The binder, an antibody Fv, covered a surface of helices, short strand segments and loops on the C-terminal domain of the arginine repressor from Streptococcus sp. oral taxon 056. All structures and binding effects described here were computed, not measured.

Target: MKLAEHTILDVSFLGNMINLKLVPGSTAVIKRQIVEAFAEEIFSIIADDDSILLILKDEKNLQAILKVIKNW

Starting Fv: VH: QVQLQQSGPEDVKPGASVKISCKASGYTSPLTVSSWNWVKQSPGKGLEWLAHISEEGFTAYNPSLKSRATLTVDKSSSTVYLELRSLTSEDSSVYYCARVDFPLGGPPKYYWGQGTTVTVSS VL: DIVMTQTPSSLPVSLGDQASISCRSSQSLLSSLGNNAIEWYLQKPGQSPKLLIYKASNRASGVPDRFSGSGSGTDFTLKISRVEAEDLGIYYCFQFLSFPLTFGAGTKLELK

Here is the predicted structure of the unmutated complex.
Amino acid sequence: MKLAEHTILDVSFLGNMINLKLVPGSTAVIKRQIVEAFAEEIFSIIADDDSILLILKDEKNLQAILKVIKNW
Amino acid sequence: QVQLQQSGPEDVKPGASVKISCKASGYTSPLTVSSWNWVKQSPGKGLEWLAHISEEGFTAYNPSLKSRATLTVDKSSSTVYLELRSLTSEDSSVYYCARVDFPLGGPPKYYWGQGTTVTVSS
Amino acid sequence: DIVMTQTPSSLPVSLGDQASISCRSSQSLLSSLGNNAIEWYLQKPGQSPKLLIYKASNRASGVPDRFSGSGSGTDFTLKISRVEAEDLGIYYCFQFLSFPLTFGAGTKLELK
Repeated sequence: MKLAEHTILDVSFLGNMINLKLVPGSTAVIKRQIVEAFAEEIFSIIADDDSILLILKDEKNLQAILKVIKNW
Repeated sequence: QVQLQQSGPEDVKPGASVKISCKASGYTSPLTVSSWNWVKQSPGKGLEWLAHISEEGFTAYNPSLKSRATLTVDKSSSTVYLELRSLTSEDSSVYYCARVDFPLGGPPKYYWGQGTTVTVSS
Repeated sequence: DIVMTQTPSSLPVSLGDQASISCRSSQSLLSSLGNNAIEWYLQKPGQSPKLLIYKASNRASGVPDRFSGSGSGTDFTLKISRVEAEDLGIYYCFQFLSFPLTFGAGTKLELK
């Protein structure tokens, strides 16, 4: 609950891709949590200063993964 | 708690460069991610965000700097540097460093330095 | 760039008055998680800025309850229910939704 509430500004998705807009400078902490929780589901993850692009191996898990991330 | 200590005042001539430091001391919990910002305040004017550097080294600069600024961080000394080049009288201001800590537990924590006065006089 | 339009620029008050400061953003600051990417700062004379309000309506630690923030999307208000001498200074709103990060121009709260 606590981390996402303070860091995630926007969430969007397309197919098997999730785009997160983040508080500037918080991407490293969110990326670390994503990798720890979903290593087996991730095809690729790319981060910059205020965003993360998460590409999943299978889009059918997308909504479940989003729900977990939003509740961090 | 973290305290931010900035370098002392600078008196320089137009065209010169200045490098301002901001050193963090005190306790930071394990696995905390930090980011840094520089904020300018000209006499009789408000606050202007200048630049940002993340723990991973990503930078963002206000276009108003016209590529005259460089941020660097020395992680071993917990010190961030702002270098400003090709100074004009419009750069005469107080420069603040600010730091945001993103701990694993709890809300972000905010810290400000005391400010560094830069005076550019012809 | 997101423009933060802050009004008024100067707010003369007597101690004990209610004060109200407005900030409007050129784009919505509302996140998909229901939080607004706006903060309020007070800079007292001779001091560094200090955080008063985060996420539009949450008081920072140690901030008295006479300060309240409200609004969502593009319109935000900071209110002081009974102005005290230590409240004098310049108030800034600040957005951190997108680069470049931007402050409002400031509102000077001063005695009549």

Numbering is sequential along each chain. Binder residues are marked VH or VL, and unmarked residues belong to the target. The parent is the best design at each step.

## Mutant 1

VL L33->D put an acid in CDR-L1 of the starting Fv, which had no reliable docking from which to read contacts. In summary, it was a predicted setback. The mutant did not dock convincingly either, leaving the cause unclear.

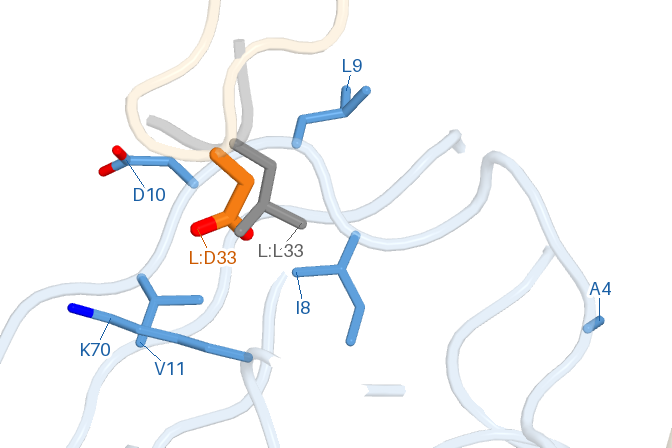
VL L33->D, with the old side chain gray, the new one orange, and target residues including I8, L9 and D10 blue. Only one of the repeated predictions is pictured each time, with dashes for its possible hydrogen bonds; only those that persist from model to model count as bonds in the text.

## Mutant 2

VH S35->F + VL S32->D replaced serines in CDR-H1 and CDR-L1, again without known contacts. Set against the parent, this was a weaker binder in the model. Its placement stayed uncertain, and neither substitution could be singled out.

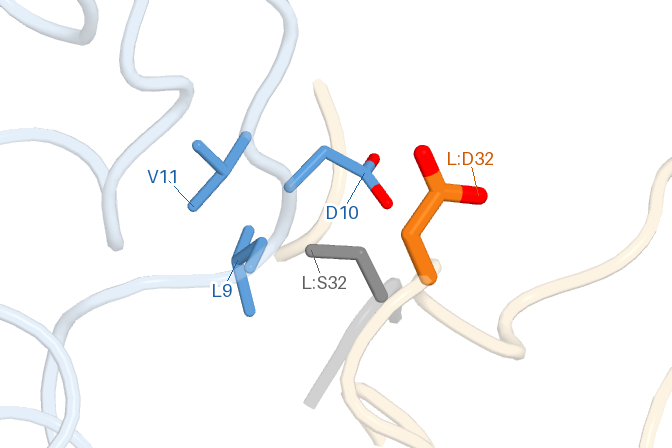
VL S32->D beside target L9, D10 and V11.

## Mutant 3

VH L31->G + VH V33->S trimmed two hydrophobic side chains from CDR-H1 of the still unplaced Fv. I'd call the pair a predicted winner, and it became the parent. A defined complex emerged: the VH G31 backbone hydrogen-bonded to R32, and VH S33 lay against A28 and V29. Smaller residues probably let the loop approach this helix, though their contributions could not be separated.

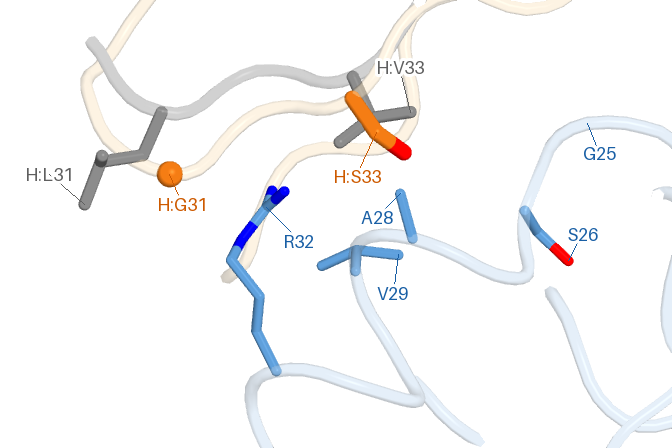
VH L31->G + VH V33->S with target A28, V29 and R32.

## Mutant 4

VH G31->Y + VL S31->D altered the glycine bonded to R32 and a serine that touched L9 and hydrogen-bonded to its backbone. The computation marked this as strongly affinity-lowering. The Fv no longer docked reliably. Tyrosine may have crowded the helix, or aspartate may have been repelled by nearby D10.

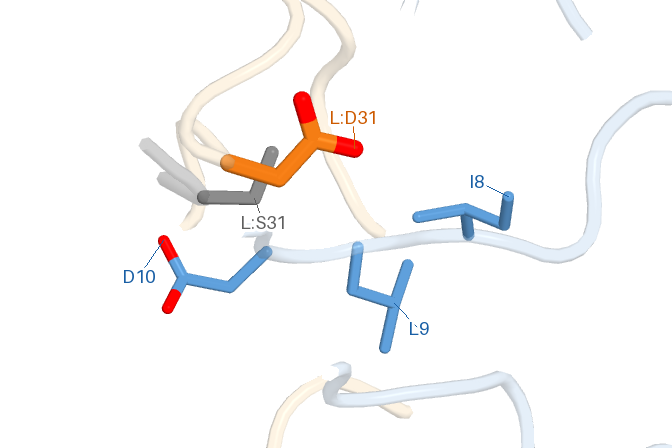
VL S31->D near target I8, L9 and D10.

## Mutant 5

VH S33->V + VL S32->R restored valine opposite A28 and V29 and replaced a serine hydrogen-bonded to D10 and the backbones of L9 and V11. The predicted result was a setback. The binding mode became uncertain, plausibly because one or both sites lacked room for a larger residue.

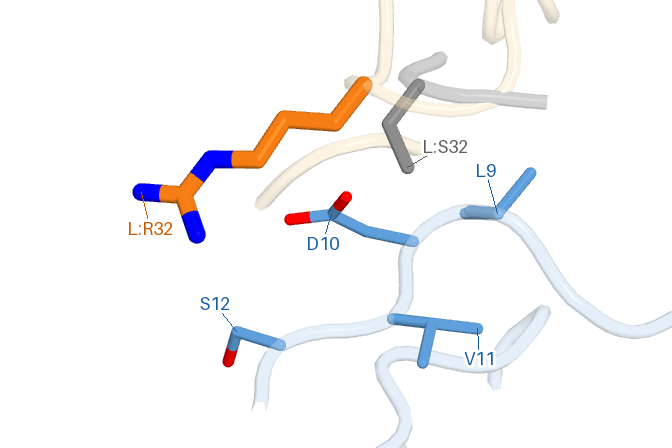
VL S32->R alongside target L9 to S12.

## Mutant 6

VL F99->K replaced a CDR-L3 ring that rested on P24. Compared with the parent, the mutant was predicted to bind far more strongly, and it was carried forward. The lysine formed salt bridges with D49 and D50, while VH H52 gained contact with D49 and VL L97 with L9. Pairing a positive charge with this acidic loop apparently outweighed the loss of some VL hydrogen bonds to H6, L9 and D10.

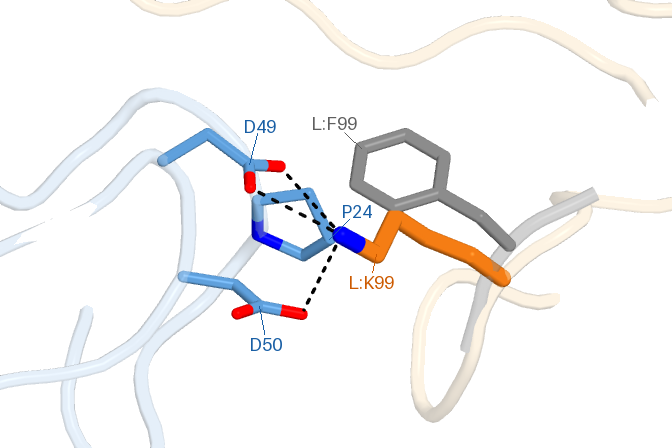
VL F99->K with target P24, D49 and D50.

## Mutant 7

VH S54->D + VH A60->S changed CDR-H2 residues that only grazed G25 and D49, respectively. I'd count this a modelled win, and it became the parent. VH S60 hydrogen-bonded to D49, whereas VH D54 merely brushed G25, D48 and D49. VH E56 gained a salt bridge to K31 and VL K99 met P24, although VL L97 lost its backbone bond to K21. The new hydroxyl is a tempting explanation, but neither substitution was tested alone.

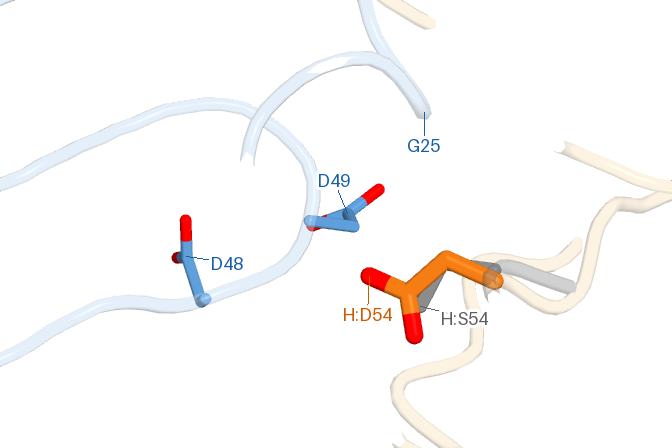
VH S54->D near target G25, D48 and D49.

## Mutant 8

VH L104->F + VL A60->Y enlarged a CDR-H3 leucine lying against Q33 and a CDR-L2 alanine with no persistent contact. The pair was classed as lowering predicted affinity. The phenylalanine kept Q33 and reached L3 and W72, while the tyrosine stayed unengaged. VH F102, however, traded V23 and G25 for T7, suggesting that the added bulk unseated the loop.

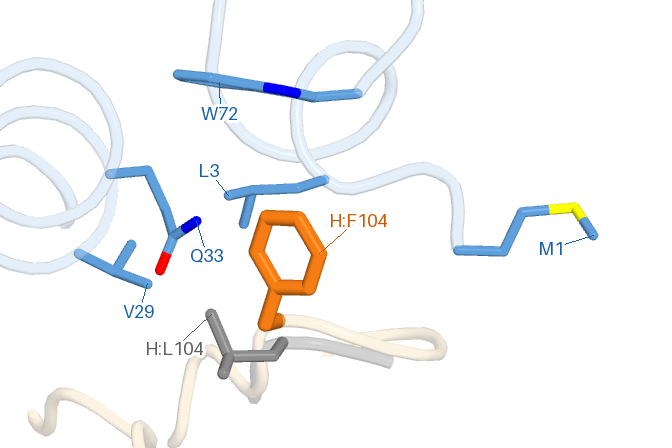
VH L104->F among target L3, Q33 and W72.

## Mutant 9

VL N35->I removed a CDR-L1 amide hydrogen-bonded to the E5 backbone. This amounted to a computed setback. Isoleucine leaned on L9 instead, and despite gains elsewhere, VH contacts with H6, A28 and Q33 disappeared. Nonpolar contact seemed a poor replacement for the polar anchor.

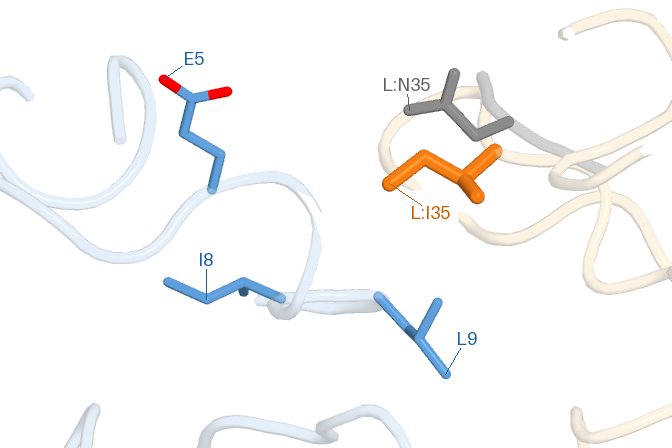
VL N35->I with target E5, I8 and L9.

## Mutant 10

VH H52->Q + VL N35->R replaced that same asparagine and a CDR-H2 histidine that touched P24 and hydrogen-bonded to D49. Relative to the parent, binding was predicted to be weaker. Glutamine bonded to the backbones of P24 and G25, and arginine to those of I8 and W72. These new bonds apparently did not repay the loss of the original ones to D49 and E5.

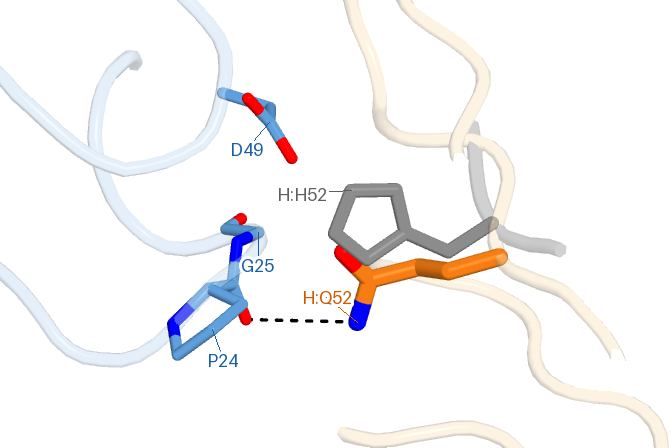
VH H52->Q beside target P24, G25 and D49.

## Mutant 11

VL S98->Q lengthened a CDR-L3 residue with no lasting hold on the target. I'd call it neutral for predicted binding, and the parent was retained. Glutamine only skimmed K21, and VH P107 picked up M1. The position was probably too peripheral to matter much.

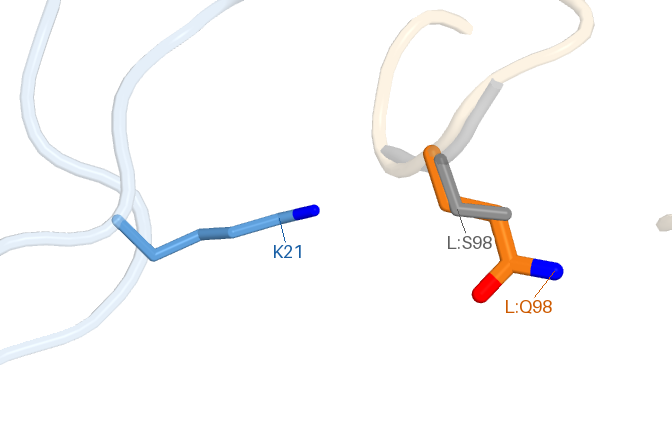
VL S98->Q near target K21.

## Mutant 12

VH L104->F + VL S31->T changed residues in contact with Q33 and L9, respectively. The model marked the mutant as affinity-lowering. Both contacts survived and the ring added L3, but VL K99 and VL L101 came off P24. Both mutants carrying VH F104 thus fared worse, which cast suspicion on it without isolating it.

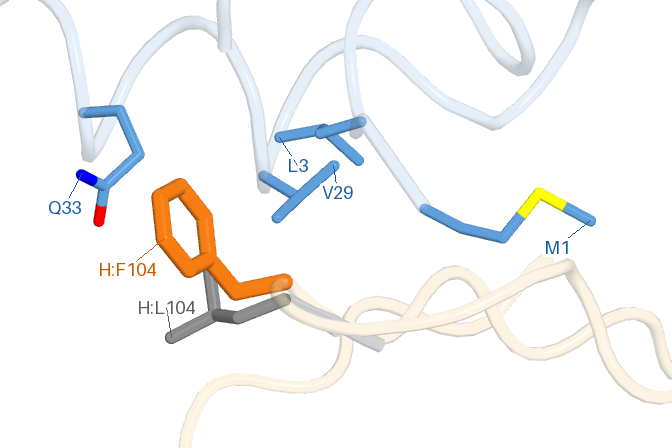
VH L104->F with target M1, L3, V29 and Q33.

## Mutant 13

VL L101->Y replaced a CDR-L3 leucine seated on P24. Overall, it was a predicted step backward. Tyrosine kept P24 and hydrogen-bonded to D50, but VL S32 lost its backbone pairing with L9, and VH S33 and VH L104 left A28 and Q33. The larger ring may have shifted the Fv at the expense of distant contacts.

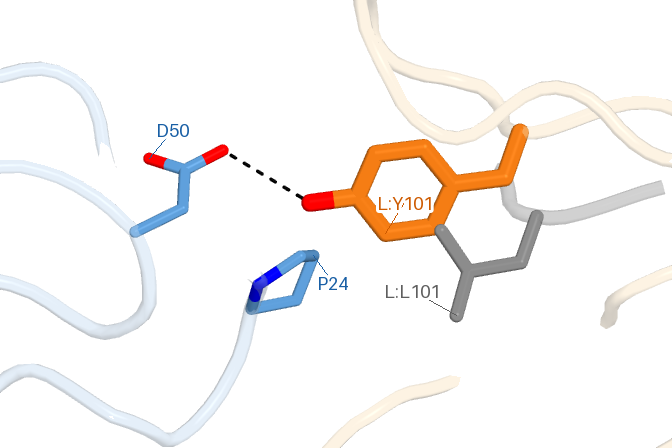
VL L101->Y beside target P24 and D50.

## Mutant 14

VL S31->I + VL S32->T exchanged the serine touching L9 and its neighbour, which hydrogen-bonded to L9 and D10. Against the parent, this was a far weaker binder by computation. The local contacts largely persisted, yet VL L33 lost I8 and VL N35 lost its bond to E5. Adjacent beta-branched residues may have distorted CDR-L1.

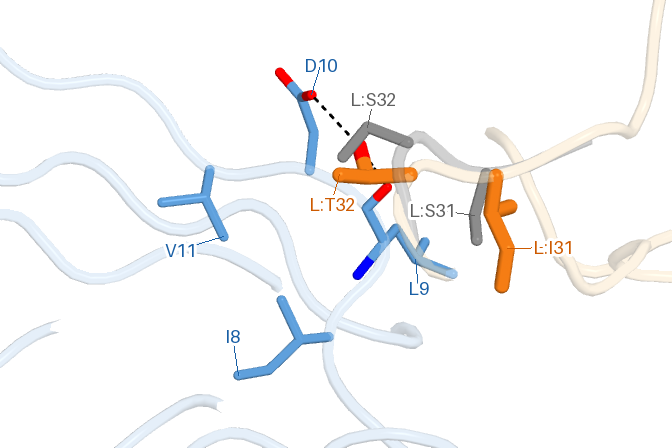
VL S31->I + VL S32->T along target I8 to V11.

## Mutant 15

VH P108->E + VL S31->D put acids in place of a CDR-H3 proline resting on H6 and the serine against L9. I'd call it a heavy loser for predicted binding. Glutamate made only glancing contact with E5, H6 and T7. Aspartate kept L9, but VL N35 again lost E5. Repulsion from E5 and D10, or the loss of proline's rigidity, could have been responsible.

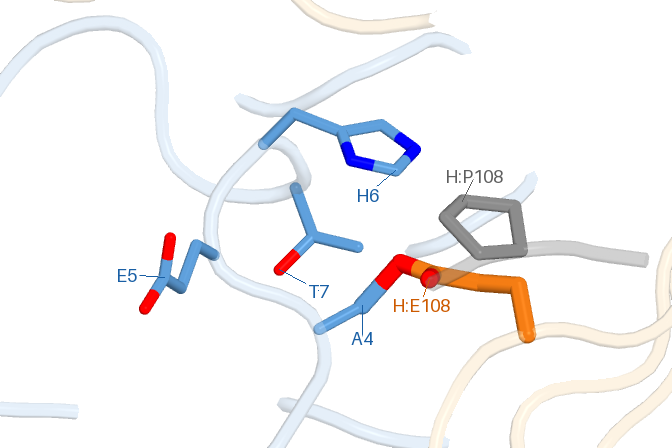
VH P108->E near target E5, H6 and T7.

## What the target wants

The best design was mutant 7, carrying VH L31->G + VH V33->S + VH S54->D + VH A60->S + VL F99->K. It had a confidently modelled interface and was predicted to bind far better than the start.

Final Fv: VH: QVQLQQSGPEDVKPGASVKISCKASGYTSPGTSSSWNWVKQSPGKGLEWLAHIDEEGFTSYNPSLKSRATLTVDKSSSTVYLELRSLTSEDSSVYYCARVDFPLGGPPKYYWGQGTTVTVSS VL: DIVMTQTPSSLPVSLGDQASISCRSSQSLLSSLGNNAIEWYLQKPGQSPKLLIYKASNRASGVPDRFSGSGSGTDFTLKISRVEAEDLGIYYCFQFLSKPLTFGAGTKLELK

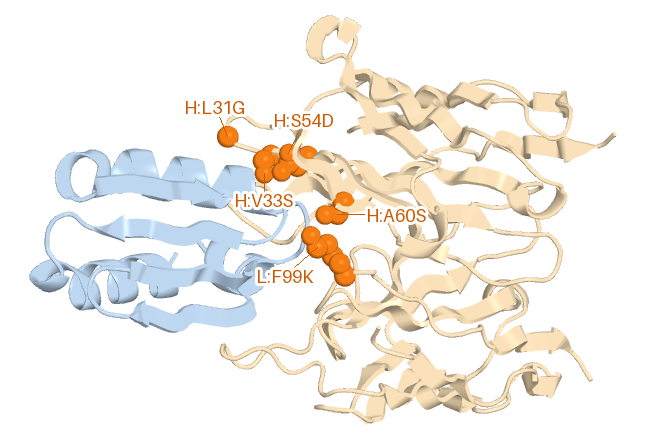
The final complex, with the target pale blue, the binder pale orange, and side chains changed from the start as orange spheres.

The predictions most clearly favored a positive side chain at VL 99, facing D49 and D50, with hydrogen-bonding partners for D49 at VH 52 and VH 60. Along the helix from A28 to R32, they favored small residues at VH 31 and VH 33, while VH E55 and VH E56 paired with R32 and K31. Around V23 and P24, the best design kept hydrophobic contacts from VH F102, VL F96 and VL L101. Along E5 to D10, it kept serines at VL 31 and VL 32, leucine at VL 33, asparagine at VL 35 and proline at VH 108.

The predictions argued against acids or added bulk in CDR-L1, an acid at VH 108, and aromatic replacements for VH L104 or VL L101, although much of that evidence came from paired substitutions. A new local contact often came at the cost of established ones elsewhere.